Designing a minibinder against a Halomonas acetyltransferase

The target is the [ribosomal protein bS18]-alanine N-acetyltransferase of Halomonas, or possibly one domain of it.

Target sequence: MITELRDNDVSALEALEACALSGVSTALLREALEADTACVMGNWQENQLIGYALLARLPYDAELQAIGVRPEQRGQGVGDRLLKAVLAVAARWQSERVLLEVRESNAAAIRLYQGAGFQQDGFRRNYYPAADGGAGQESALLMSRSV

Starting binder, 94 residues: MRFSREYIEKTVRFYALLYEYFFLRGDFNSPVTQYVLQRFIERMFEKFDAEFEGNEEYREVAEKLRDLLDRDLDRDIFIELFFLAGELIFVIIQ

The predicted pose of the binder on its target:
């Protein structure tokens, strides 16, 4: 079941991000739950929060800032359901596009986004620290989709 | 088409929101951040170029913006673009 998360969901959301490791801070998640310019969609299964997505409202567009899925629930369509939910939010906001950035090496996320109709619009070399914690850096892809 | 006071006020509010988004985030190299600034500037051109065609101050600032938009963006060029966009808004609201 997909619902919009509220202030009283903060503990469940923080517990989920602790294992999903989508890359956003606890402070950002708390701010998003209270902000008029953000929406956090949650997927519930048997009263457990198993996934979330954070959408931020921008002047003309929206930004998907995070998508996190409990590891044992990955590969079961949770991400796809969350993307459909945030695209519906973007449509209600009358956003023109949804934008996101993703590590070039994150093949699973890129496949998820492409399956939902996102396309690559650009890249930024040496944007992320190396995923393995090494000395190098990694490119970011800019992906977007029309709403 | 004539621009209402409401549209000009919306543009000012968007500039303020972008200031918070860009400077609280602090990441001027993000591809999303650069895309968002570029779209804001291009939208201003779409809405105001015709109305301000004869305004020399508008044309001078818009020309500087177009020159910078043609270059590879780095942190310094991004910041210059953002403040020139503010200068253009200042001309528009006079």
């Amino acid at each position: 079941m997909i619902t919009e998360l509220r202030d009283n969901d903060v503990s469940a959301l923080e517990a989920l991000e602790a294992c999903a490791l989508s890359g956003v801070s606890t402070a950002l998640l708390r701010e998003a739950l209270e902000a008029d310019t953000a929406c956090v969609m949650g997927n519930w299964q048997e009263n457990q929060l198993i996934g979330y997505a954070l959408l931020a409202r921008l002047p003309y567009d929206a930004e998907l800032q995070a998508i996190g899925v409990r590891p044992e629930q990955r590969g079961q369509g949770v991400g796809d359901r969350l993307l459909k939910a945030v695209l519906a939010v973007a449509a209600r906001w009358q956003s023109e596009r949804v934008l996101l950035e993703v590590r070039e090496s994150n093949a699973a996320a890129i496949r998820l986004y492409q399956g939902a109709g996102f396309q690559q619009d650009g890249f930024r070399r040496n944007y992320y620290p190396a995923a393995d914690g090494g000395a190098g850096q990694e490119s970011a892809l800019l992906m977007s989709r029309s709403v | 088409m004539r621009f209402s006071r409401e549209y000009i006020e919306k543009t000012v509010r968007f500039y303020a929101l972008l200031y918070e988004y860009f400077f609280l985030r602090g990441d001027f190299n993000s591809p999303v951040t650069q895309y968002v600034l570029q779209r804001f500037i291009e939208r201003m051109f779409e809405k105001f170029d015709a109305e301000f065609e004869g305004n020399e101050e508008y044309r001078e600032v818009a020309e500087k913006l177009r020159d910078l938009l043609d270059r590879d963006l780095d942190r310094d060029i991004f910041i210059e673009l953002f403040f020139l966009a503010g200068e253009l808004i200042f001309v528009i609201i006079q």

The site on the target spans strands bearing L58's neighbor R57, E63, L99, E101, R124 and L142, and loops bearing L58, P59, Y60, D61, E96 and Y127. The binder faces it with two helices and the loop between them. All structures and effects here come from computational prediction, not measurement. Each variant changes the running best, initially the starting binder, and is compared with it.

1. Problem: Binder F14 rests on target P59 and Y60, Y35 lies against target L99 and L142, and V36 grazes target L58 and L99. True or false: F14W+Y35W+V36Y strengthens predicted binding. Solution: False; predicted binding gets much weaker, and no reliable pose emerges. Three larger side chains may crowd the interface, but none can be blamed individually.

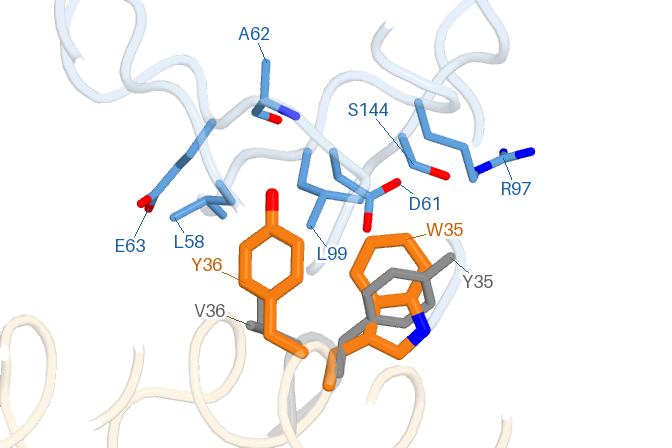
Y35W and V36Y overlaid on the earlier pose near target L58, E63 and L99, with old side chains gray, new ones orange and target residues blue. Each close-up shows one of several predicted models, with close polar atoms joined by dashes; some don't hold up in repeat predictions, and the text doesn't count them.

2. Problem: Binder P31, early in helix 2, touches target E101, R124 and A140. Does P31F weaken the interaction? Solution: Yes, it weakens the modelled interaction. F31 reaches further, to target G122, F123 and L142, but hydrogen bonds from binder N29 to target R124 and binder S30 to target E101 vanish. The bulky ring may unsettle the adjoining loop.

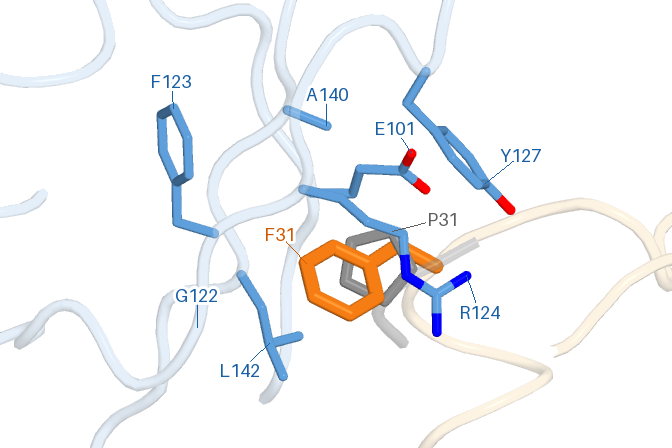
P31F among target E101, F123, R124, Y127 and L142.

3. Problem: Binder Y35, in helix 2, covers target L99 and L142. Is Y35H likely to strengthen binding? Solution: No, it probably weakens it greatly. The pose shifts, H35 hydrogen-bonds to target E63 instead, and the binder gives up contacts with target D61, R124 and Y127. A smaller, more polar ring seems a poor cover for leucines.

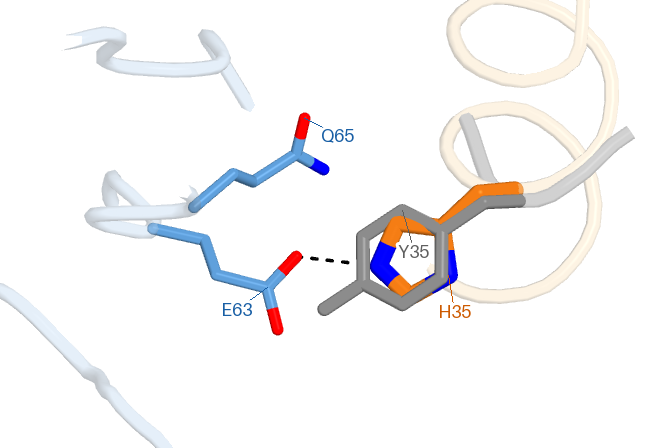
Y35H near target E63 and Q65, with the old binder overlaid on the new pose.

4. Problem: Binder Y21 leans on target L58 and hydrogen-bonds to E63. Binder R39 forms salt bridges with target D61 and E96, and R43 with E96. True or false: Y21E+R39Y+R43D strengthens predicted binding. Solution: False; predicted binding falls sharply, with no dependable pose. Removing positive charges and adding negative ones opposite acidic residues plausibly causes repulsion.

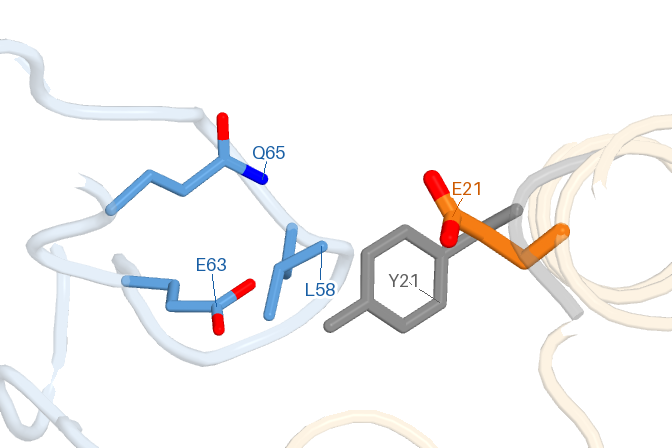
Y21E overlaid on the earlier pose beside target L58, E63 and Q65.

5. Problem: In the binder's loop, N29 hydrogen-bonds to target R124 and S30 to target E101. Binder V32 nestles among target E63, L99, L100, E101 and L142. Does N29Y+S30N+V32Y weaken the interaction? Solution: Yes, the computed interaction is weaker. Y29 turns to target Y127, N30 to E63, and Y32 reaches D121 and M143. These contacts apparently fail to replace the original bonds to R124 and E101.

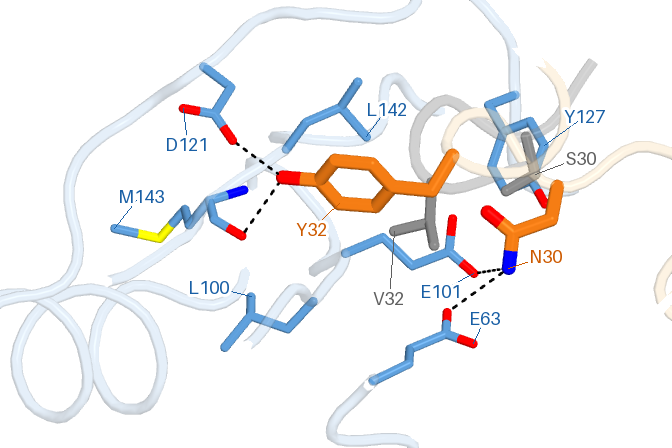
V32Y and S30N with target E63, E101, D121, Y127 and M143.

6. Problem: Binder L17, in helix 1, has no lasting contact with the target. Is L17I likely to strengthen binding? Solution: Yes, likely, and this variant becomes the running best. I17 brushes target R57 and P59, while binder V32 loses its backbone hydrogen bond to target E101. The branched side chain may fit slightly better, though such light contacts hardly explain the gain.

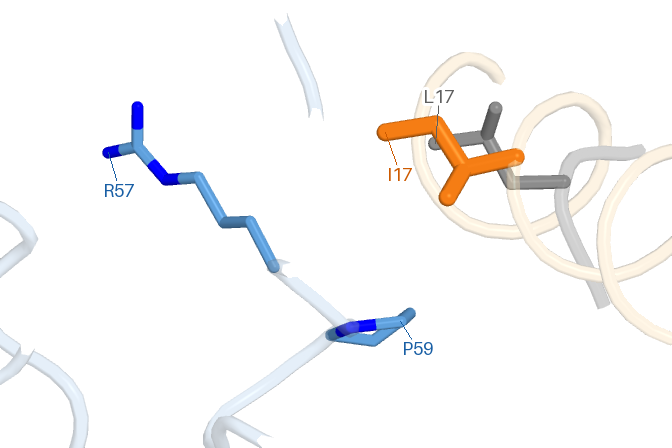
L17I beside target R57 and P59.

7. Problem: Binder F14 sits on target P59 and Y60, R25 pairs with target E63 and E101, and Y35 covers target L99 and L142. True or false: F14V+R25Y+Y35N strengthens predicted binding. Solution: False; it becomes much weaker in the model. V14 keeps only target P59, Y25 merely skims E31, and N35 bonds to R97 and keeps L142 but leaves L99. Lost packing and lost charge pairing could each contribute.

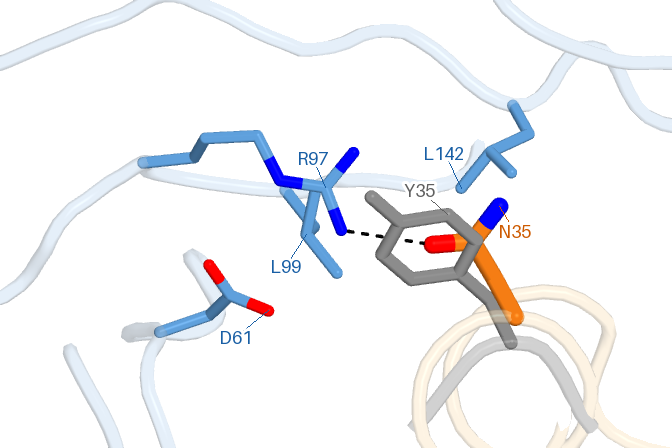
Y35N with target D61, R97, L99 and L142.

8. Problem: Binder A16, in helix 1, makes no steady contact with the target. Does A16R weaken the interaction? Solution: Yes, the prediction is weaker. R16 makes no steady contact either, so the contacts leave this result unexplained.

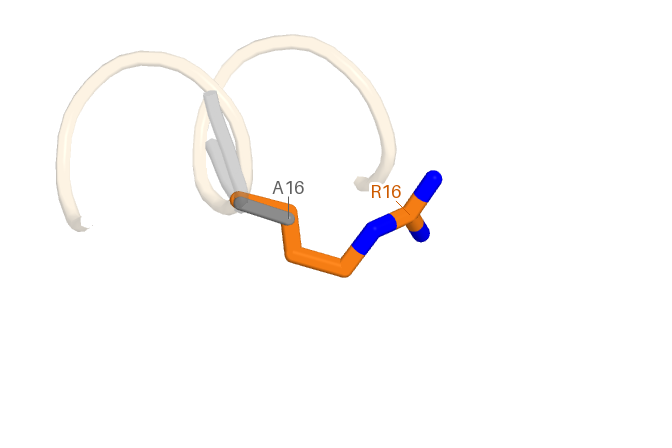
A16R, with no target residue close enough to be drawn.

9. Problem: Binder F14 lies over target P59 and Y60. Is F14R likely to strengthen binding? Solution: No, probably neutral, so it is not kept. R14 covers the same residues and adds a hydrogen bond to Y60. Arginine's long stem and flat tip can evidently stand in for the ring.

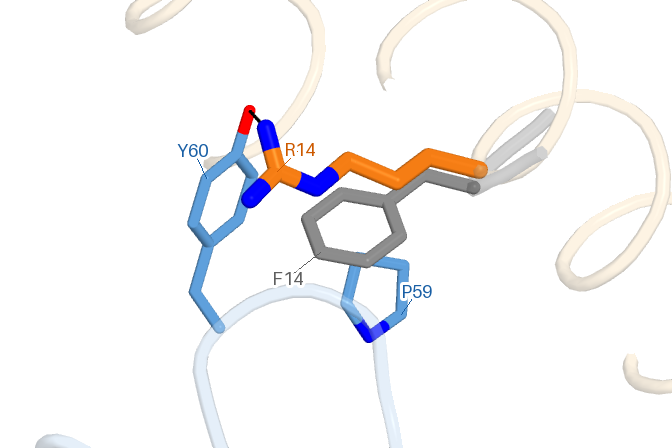
F14R against target P59 and Y60.

10. Problem: In binder helix 2, Y35 contacts target L99 and L142, R39 pairs with target D61 and E96, and F40 grazes target Y60. True or false: Y35F+R39M+F40H strengthens predicted binding. Solution: False; expected binding is far weaker, and no convincing pose is found. Methionine cannot form salt bridges, a plausible cost, but the other changes may matter too.

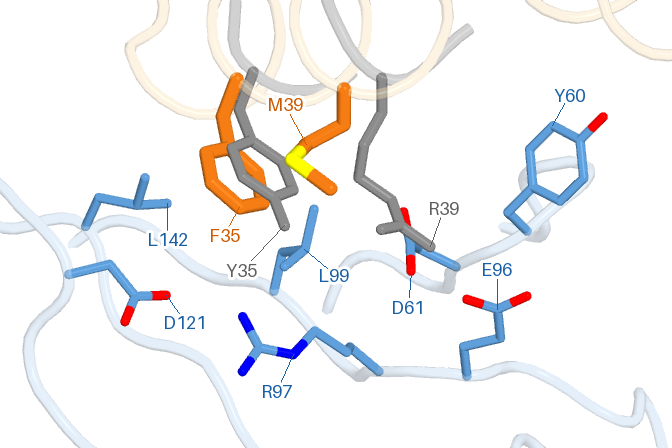
Y35F and R39M near target D61, E96, L99 and L142.

11. Problem: Binder S30 hydrogen-bonds to target E101 and touches Y127. Does S30N alone weaken the interaction? Solution: No, the modelled interaction is essentially unaffected, and the running best stands. N30 preserves those contacts and also bonds to Y127. Either small polar residue seems adequate, which suggests that variant 5 suffered from its other changes or their combination.

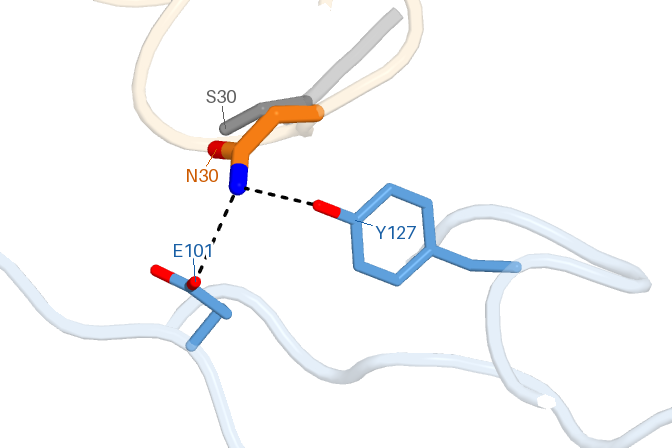
S30N with target E101 and Y127.

12. Problem: Binder F14 touches target P59 and Y60, L18 touches target P59, and P31 now meets target E101, R124 and Y127. Is F14L+L18A+P31I likely to strengthen binding? Solution: No, it probably weakens it. L14 and A18 retain their partners and I31 reaches target A140 and L142, but hydrogen bonds from binder D27 to target Y127 and binder S30 to target E101 disappear. As with P31F, replacing proline may disturb the loop, although it is not isolated here.

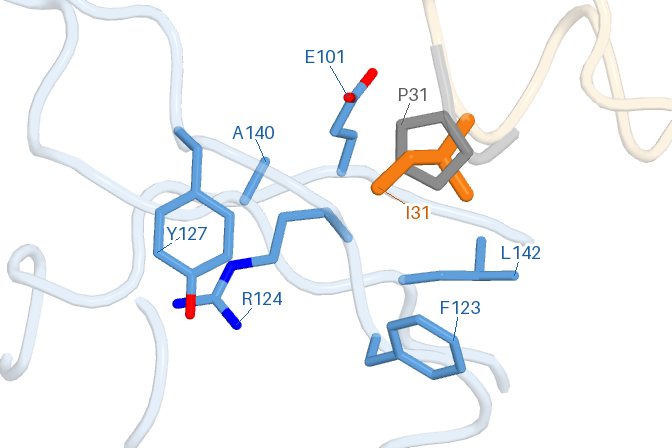
P31I among target E101, R124, Y127, A140 and L142.

13. Problem: Binder D27, in the loop, touches and hydrogen-bonds to target Y127. True or false: D27N strengthens predicted binding. Solution: False; predicted binding is essentially unchanged, and the change is dropped. N27 lets go of the target, and binder R25 loses its salt bridges to target E63 and E101, while binder V32 regains its backbone bond to E101. These contacts may be dispensable, or the shifts may offset each other.

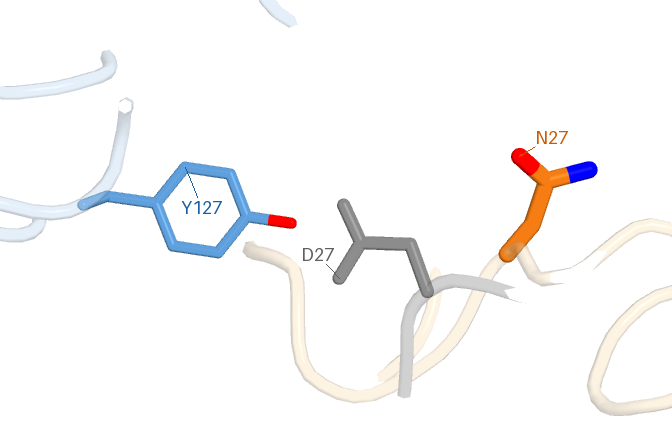
D27N near target Y127.

14. Problem: Binder N29 hydrogen-bonds to target R124, partly through the backbone. Does N29K weaken the interaction? Solution: No, the computed interaction barely moves, and the running best stays. K29 rests on target Y127 instead, and binder D27 comes near the like-charged target E101. The link to R124 appears replaceable.

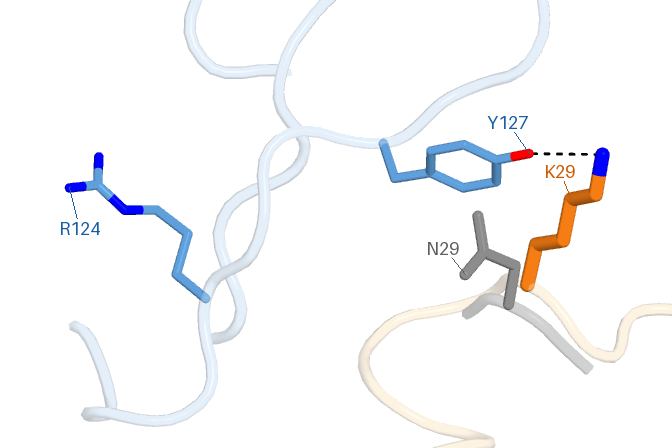
N29K near target R124 and Y127.

15. Problem: Binder Y21, in helix 1, presses on target L58 and hydrogen-bonds to E63. Is Y21Q likely to strengthen binding? Solution: No, it probably weakens it a great deal. Q21 still touches L58 but bonds to target T37 in place of E63. Glutamine presumably lacks the broad surface and reach that let tyrosine serve both partners.

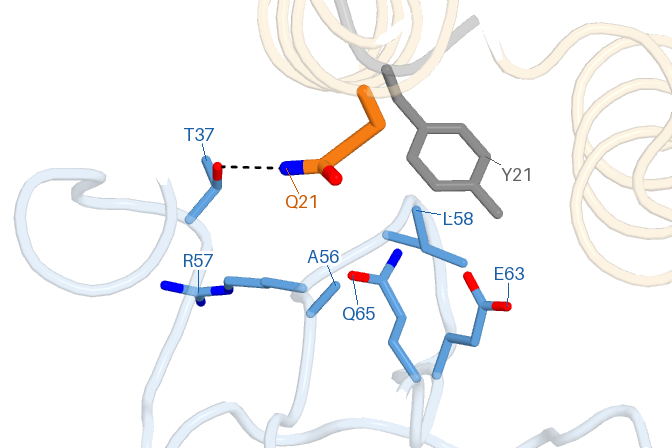
Y21Q among target T37, L58 and E63.

16. Problem: Binder Y7, in helix 1, has no persistent target contact. True or false: Y7D strengthens predicted binding. Solution: False; predicted binding stays about level, and Y7 remains. D7 holds no contact either, suggesting a peripheral position that tolerates a charge.

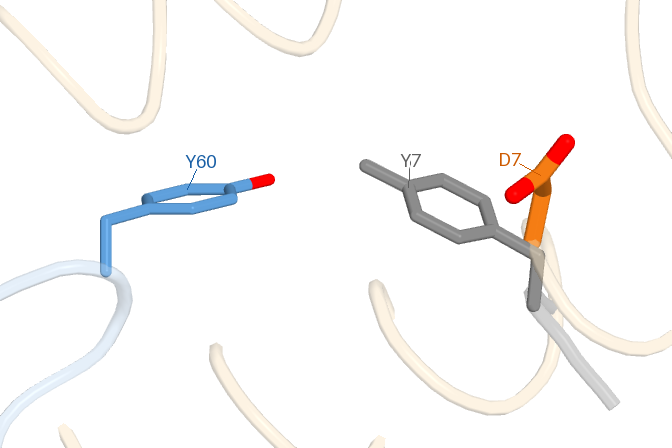
Y7D near target Y60.

17. Problem: Binder Y21 offers its ring to target L58 and its hydroxyl to target E63. Does Y21S weaken the interaction? Solution: Yes, the modelled interaction weakens severely. S21 scarcely reaches L58 and makes no bond to E63. A hydroxyl seems of little use without the ring that positions it.

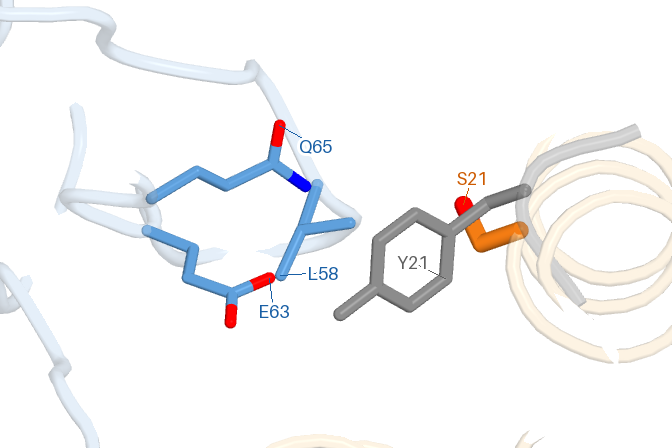
Y21S with target L58, E63 and Q65.

18. Problem: Binder F14 covers target P59 and Y60, A16 has no steady partner, and V36 grazes target L58 and L99. Is F14R+A16R+V36A likely to strengthen binding? Solution: Yes, likely, and all three changes are kept. R14 packs against P59 and Y60 and bonds to the backbone of P59, R16 stays clear of the target, and A36 settles on L58. Binder I17 now packs against target R57 and L58, and binder Y21 against target A56, though some packing on target Y127 and L142 is lost. Alone, F14R is neutral and A16R unfavorable, so the smaller A36 may let the helices sit closer, but V36A is never tested separately.

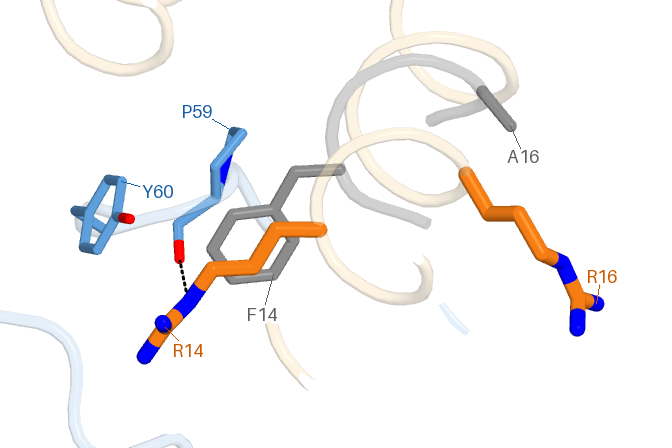
F14R and A16R with target P59 and Y60.

The overall best is variant 18, which carries F14R+A16R+L17I+V36A. It has a confidently modelled interface and is predicted to bind far better than the starting binder.

Final sequence: MRFSREYIEKTVRRYRILYEYFFLRGDFNSPVTQYALQRFIERMFEKFDAEFEGNEEYREVAEKLRDLLDRDLDRDIFIELFFLAGELIFVIIQ

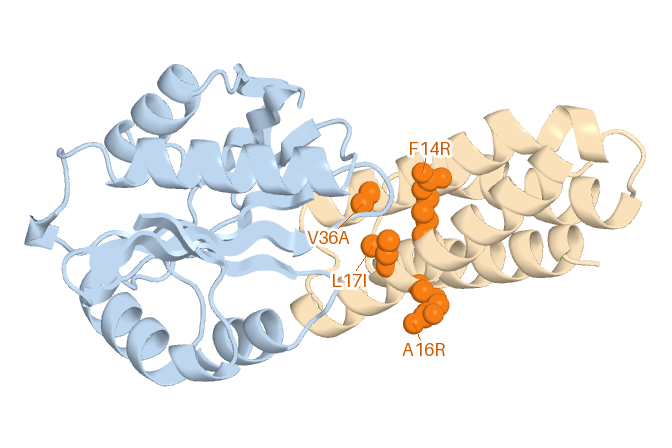
The final complex, with the target pale blue, the binder pale orange and side chains that differ from the start as orange spheres.

What does this target want from a binder? The predictions most clearly favor tyrosine at binder position 21, spanning target L58 and E63, and at 35, over target L99. Around the target's L58, P59 and Y60, they favor isoleucine at binder 17, a ring or arginine at 14 and, more tentatively, alanine at 36. Binder R39 and R43 complement the acidic target D61 and E96, though they are only changed in combinations. Near target E101, the predictions favor keeping binder P31 and probably the compact V32, while binder positions 7, 27, 29 and 30 tolerate the polar replacements tried singly. They disfavor smaller polar residues at 21 or 35, bulk at 31, several enlargements at once, and acidic side chains facing the target's acids.